A phenylalanine on one of the target's helices, flanked by a leucine and by nonpolar residues on the neighboring strands, is the landmark of this site. The target is a STAS domain-containing protein from Streptomyces, and the binder was a helical minibinder of 92 residues.

Target sequence: MATQLIALTCAVGEGSDMTAFLGGELDLHTSAQVGPGLMQFARLSGPEFTLDLSGLTFCDSSGIDLLLRVHQWCAACGTRLTLAGVPRPVAEPMRVLGADRVLLPSGR

Starting binder: PSPAERERDERVLREFKRRLVEAIAALFRLYQDGEDIEALRRVYRENRRALERIAERARSERLRRMLREFLEGFDEFYRQVVRFALRERLRQ

The binder began with helix 1 lying across target F41 and L44, and helix 3 running alongside target P36 to L44. All structures and binding effects here are computed, so treat them as plausible guesses rather than measurements.

## Candidate 1: positions 14 and 77

After changing R to N at position 14 and F to L at position 77, predicted binding was much weaker. N14 hydrogen-bonded to target S16, which the arginine had only grazed. On helix 3, F77 had covered target P36, G37 and Q40, whereas leucine reached only P36. Glycine leaves room for a flat ring against a helix, so losing that cover may have outweighed the new bond.

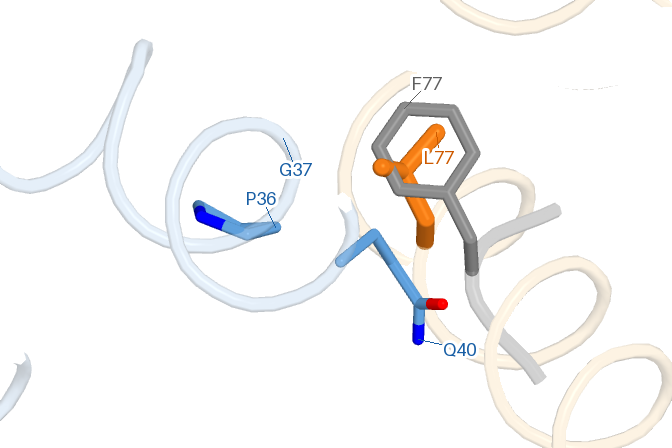
F to L at position 77 beside target P36, G37 and Q40, with the old side chain gray, the new one orange and target residues blue. Here and below, any dashes link polar atoms that lie close in one sampled model; the description keeps to bonds found in a majority of the models.

## Candidate 2: positions 13 and 21

Changing L to N at position 13 and V to W at position 21 computed as strongly negative for binding. L13 had made no lasting target contact, while V21 had rested on target C10 and F41. The variant could not be placed reliably, perhaps because tryptophan was too bulky for that spot.

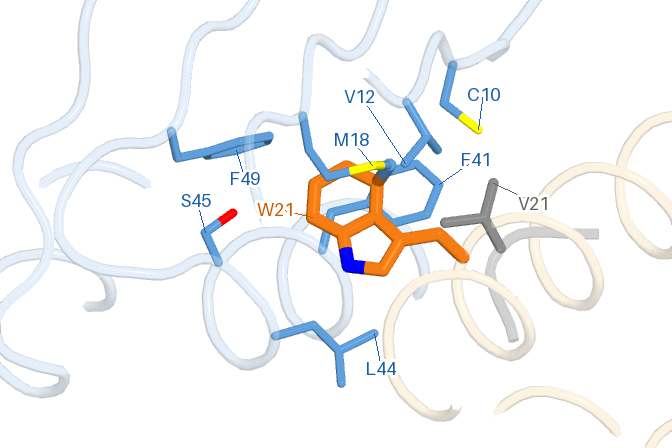
V to W at position 21 among target residues including C10, M18 and F41.

## Candidate 3: positions 17 and 24

With K to I at position 17 and I to R at position 24, the modelled association was far weaker than in the current lead, still the starting design. K17 had hydrogen-bonded to the backbone of target S16 and L44, and I24 had lain against target Q40 and F41. No dependable arrangement emerged, but removing an amine from backbone partners and putting a charge on a hydrophobic patch could both have hurt.

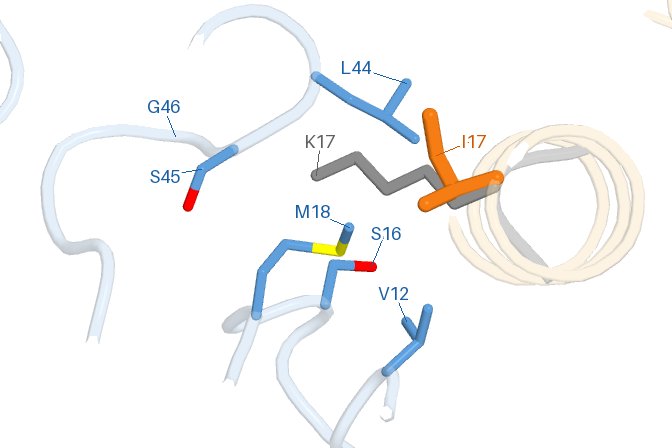
K to I at position 17, overlaid on the earlier pose, near target V12, S16 and L44.

## Candidate 4: positions 18 and 80

Following R to Y at position 18 and Q to M at position 80, predicted binding was sharply reduced. Tyrosine kept the arginine's contact with target V12, but methionine only brushed target P36, where Q80 had packed. Binder F84 also left P36, and binder K17 left V12. This loosening apparently mattered more than new polar contacts with target Q33, Q40 and R43.

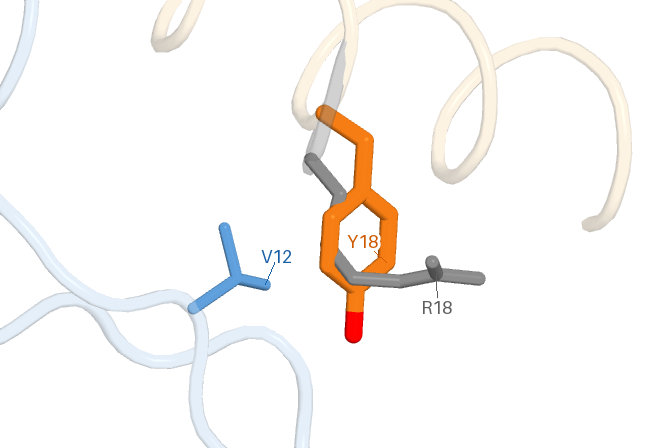
R to Y at position 18 beside target V12.

## Candidate 5: positions 17 and 80

Modelling suggested that K to R at position 17 with Q to F at position 80 cost the binder much of its affinity. R17 kept the hydrogen bond to the backbone of target L44, but lost the one to S16 and the contact with V12. F80 sat on target P36 as glutamine had, while binder F84 lost its hold there. Either change could have been responsible.

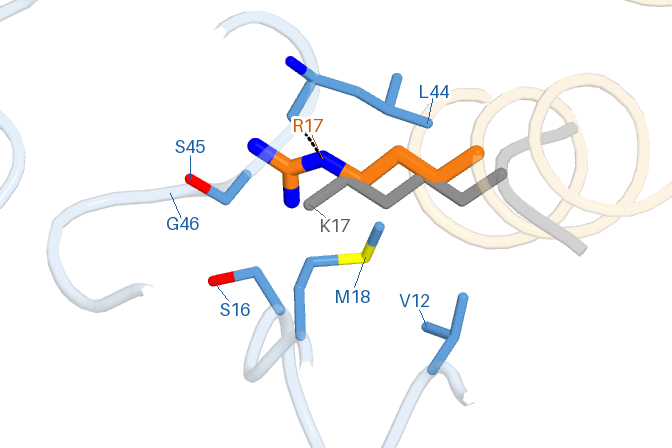
K to R at position 17 near target V12, S16 and L44.

## Candidate 6: positions 14 and 81

With R to L at position 14 and V to L at position 81, expected affinity rose above the current lead's. R14 had merely skimmed the target around V12 to S16, whereas leucine settled on V12, a natural nonpolar pairing. Binder R18 and V21 also gained contacts with V12, and binder F28 reached target I6. Position 81 stayed off the interface, though an indirect contribution was possible. Both changes were carried forward.

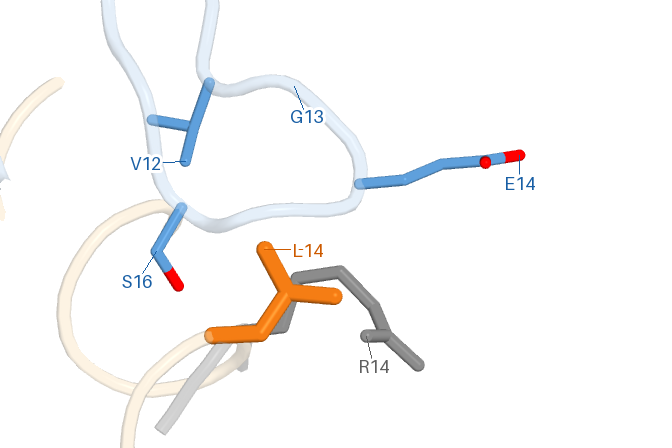
R to L at position 14 beside target V12, G13, E14 and S16.

## Candidate 7: positions 20 and 32

Predicted binding after L to Y at position 20 and Q to R at position 32 was weaker than in the new lead. Tyrosine extended the leucine's contact from target L44 to Q40 and F41, but binder I24 lost Q40. R32 lay against target Q4 and A7 without the glutamine's hydrogen bond to the I6 backbone, which may have anchored that end of helix 1.

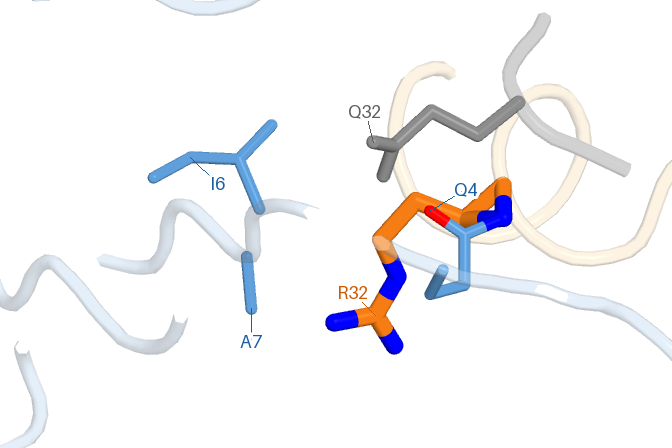
Q to R at position 32 beside target Q4, I6 and A7.

## Candidate 8: positions 28 and 76

The computed effect of F to L at position 28 and E to Y at position 76 was negative. F28 had spanned target I6, L8, Q33 and V34, a gap between strand and helix that leucine hardly reached into. Y76 gave up the glutamate's salt bridge with target R43 and found no steady partner. Both losses plausibly contributed.

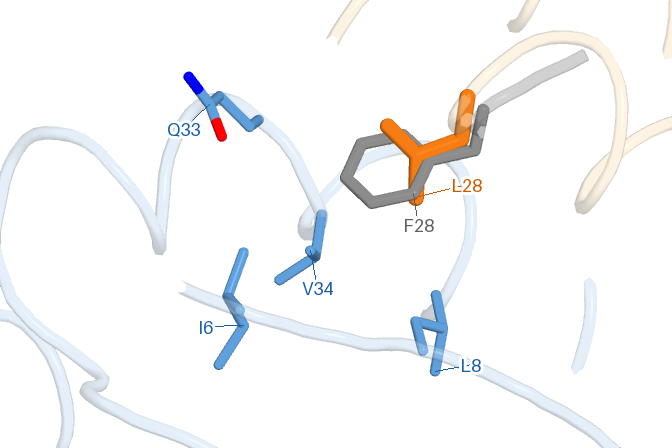
F to L at position 28 among target I6, L8, Q33 and V34.

## Candidate 9: positions 17 and 70

In the variant with K to W at position 17 and F to V at position 70, modelled binding was far weaker than in the current lead. The bound arrangement became uncertain. Tryptophan probably could not reproduce the lysine's bonds to the target backbone, and valine offered less surface than F70 for covering target L44.

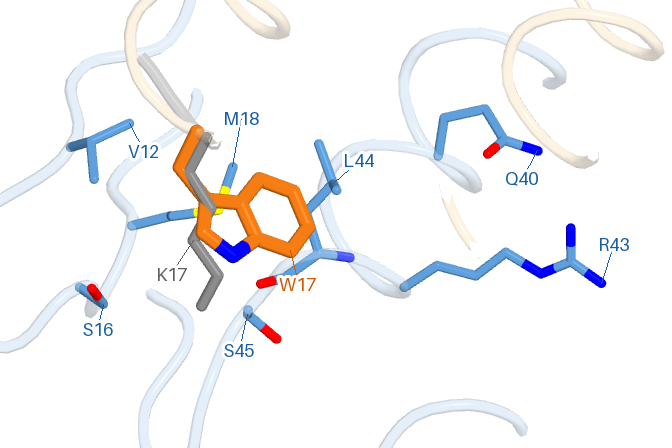
K to W at position 17, overlaid on the earlier pose, near target S16, M18 and L44.

## Candidate 10: positions 20 and 74

Following L to M at position 20 and F to R at position 74, computed binding fell steeply. Position 20 still touched target L44, and position 74 still only grazed target Q40, so their own contacts explained little. Elsewhere, binder L14 and I24 lost packing, and target R43 switched its salt bridge from binder E76 to E69.

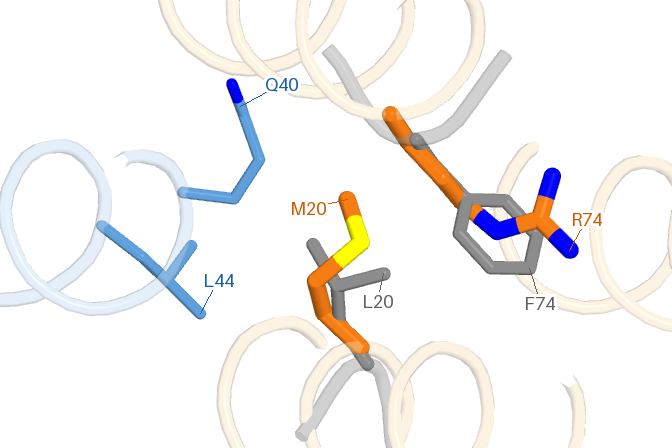
L to M at position 20 and F to R at position 74 near target Q40 and L44.

## Candidate 11: positions 33 and 70

Upon D to N at position 33 and F to I at position 70, the binder was predicted to lose affinity. Position 33 remained away from the target. I70 kept the contact with target L44 and made a backbone hydrogen bond to Q40, while binder G73 lost its own. Binder L14 and R18 each lost an interaction with target V12, hinting at a shifted fit.

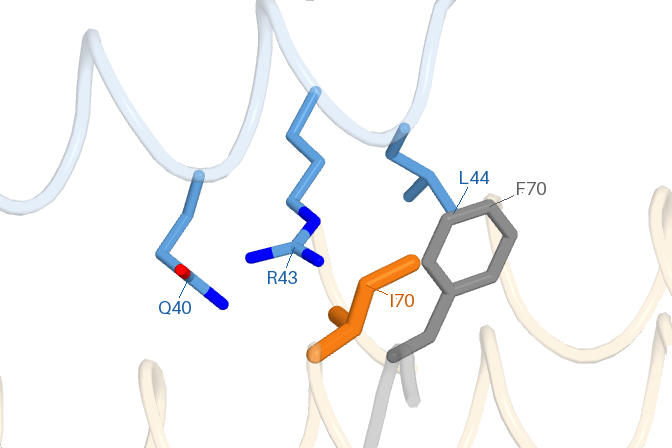
F to I at position 70 beside target Q40, R43 and L44.

## Candidate 12: positions 25 and 69

With A to L at position 25 and E to S at position 69, predicted affinity climbed above the current lead's. Alanine had scarcely reached target L8, but leucine nestled against L8, T9, C10 and F41, apparently filling a largely hydrophobic hollow. S69 hydrogen-bonded to target R43 through both side chain and backbone, where E69 had lacked a steady contact. Either could have supplied the gain, and both were kept, although binder L14 and K17 no longer packed on target V12.

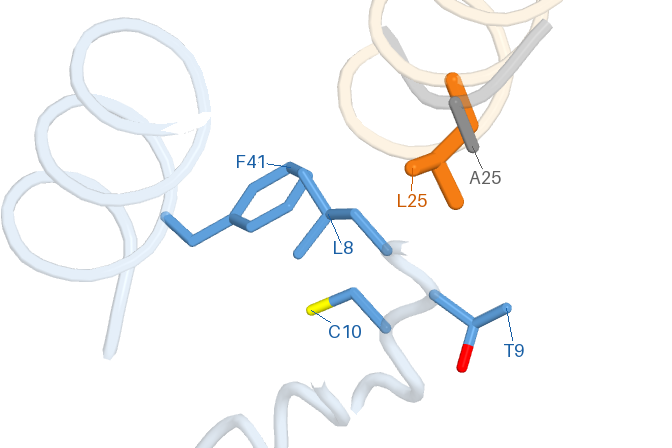
A to L at position 25 among target L8, T9, C10 and F41.

## Candidate 13: positions 17 and 25

After K to R at position 17 and L to Y at position 25, modelled binding was much weaker. R17 added hydrogen bonds to the backbone of target G15 and S16 but stopped packing on M18 and L44. Of the leucine's partners, Y25 retained only target T9, suggesting that the ring did not fit the hollow.

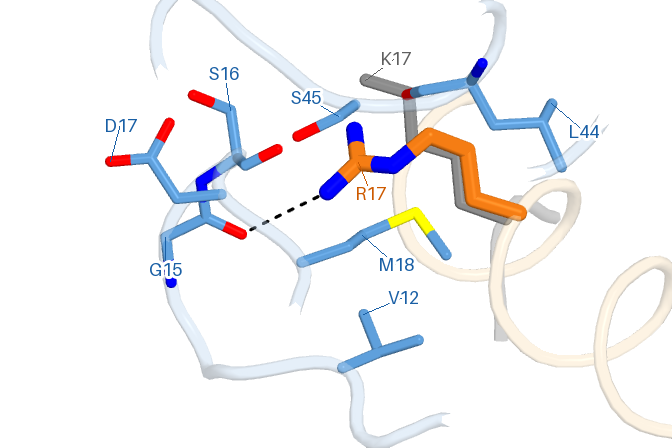
K to R at position 17 near target G15, S16, M18 and L44.

## Candidate 14: positions 63 and 78

Changing L to M at position 63 and Y to F at position 78 computed as roughly flat for binding. Neither helix 3 position engaged the target before or after these conservative swaps, and the current lead stayed.

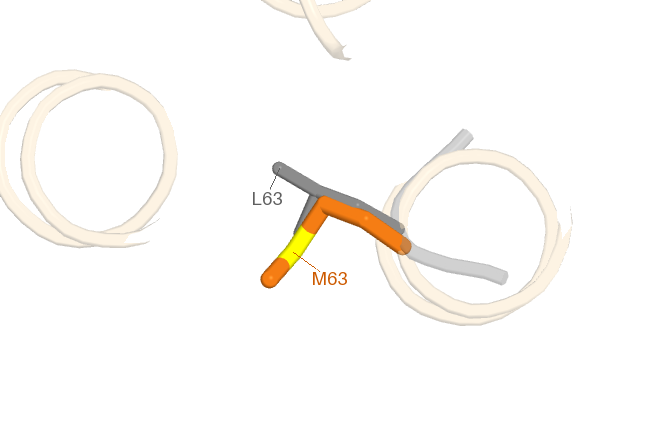
L to M at position 63, with no target residue close enough to show.

## Candidate 15: positions 18 and 80

With R to I at position 18 and Q to F at position 80, predicted binding was about as strong as in the current lead. I18 still touched target V12, without the arginine's hydrogen bond to its backbone, and F80 still touched target P36. This tolerance made R17 the likelier problem in candidate 5, though the background differed. Neither change was kept.

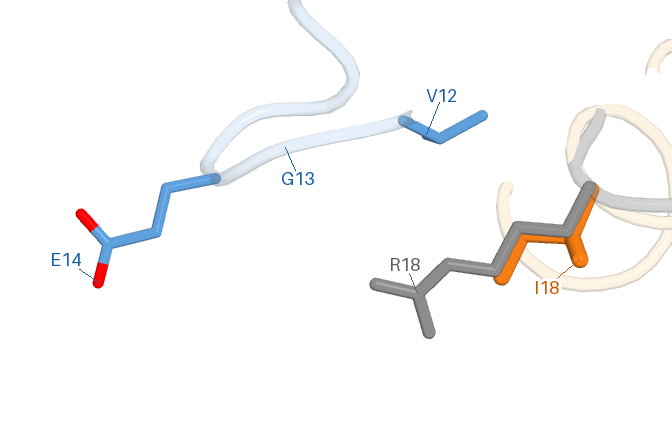
R to I at position 18 beside target V12, G13 and E14.

## Candidate 16: positions 32 and 77

Following Q to E at position 32 and F to L at position 77, expected binding was greatly reduced. Glutamate, which lacks the amide donor of glutamine, lost the hydrogen bond to the backbone of target I6 and most of the contact with Q4. L77 held target P36 but again left G37 uncovered.

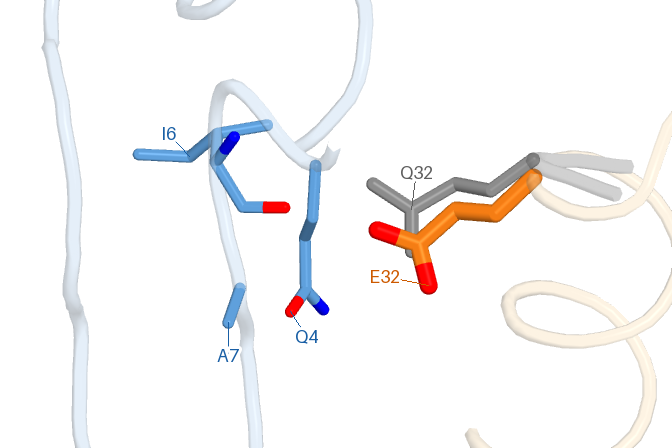
Q to E at position 32 beside target Q4, I6 and A7.

## Candidate 17: positions 32 and 77

Modelling indicated a large loss of affinity upon Q to H at position 32 and F to L at position 77. Histidine lay against target Q33 instead of Q4 and I6, and L77 reached only target P36. Every candidate carrying L77 fared badly, which cast suspicion on it, but it was never tested alone.

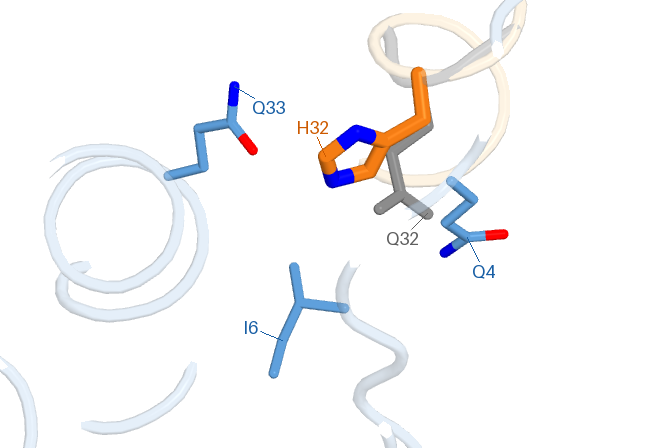
Q to H at position 32 near target Q4, I6 and Q33.

## What the predictions favor

The best design was candidate 12, predicted to bind far better than the start. It carried R to L at position 14, A to L at position 25, E to S at position 69 and V to L at position 81.

Final binder: PSPAERERDERVLLEFKRRLVEAILALFRLYQDGEDIEALRRVYRENRRALERIAERARSERLRRMLRSFLEGFDEFYRQLVRFALRERLRQ

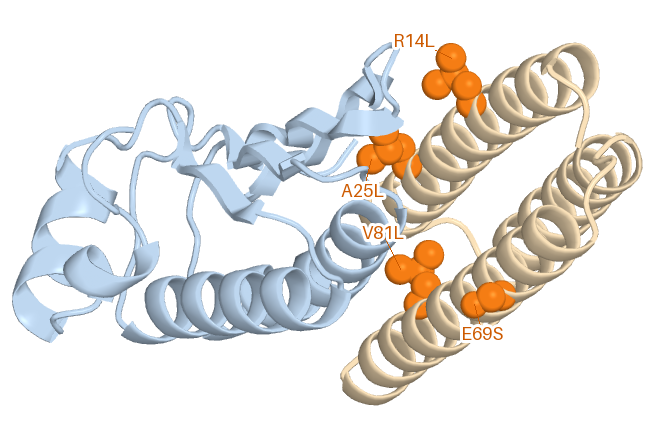
The final complex, with the target pale blue, the binder pale orange and side chains that differ from the start as orange spheres.

Because changes came in pairs, preferences at single positions are inferences. The predictions favor a nonpolar stripe on binder helix 1: compact V21 and medium-sized I24 and L25 around target F41, L20 on target L44, and aromatic F28 between target L8 and V34. At its ends they favor K17 and Q32, both hydrogen-bonding to the target backbone. On helix 3 they favor F70 against target L44, F77 over target P36 and G37, and a small polar residue such as S69 beside target R43.

Binder positions 63 and 78 appeared to tolerate conservative swaps, while 18 and 80 accepted one pairing but not another. The predictions argue against large rings at 21 or 25, arginine at 24 or 74, smaller side chains at 28, 70 or 77, and replacing K17 or Q32.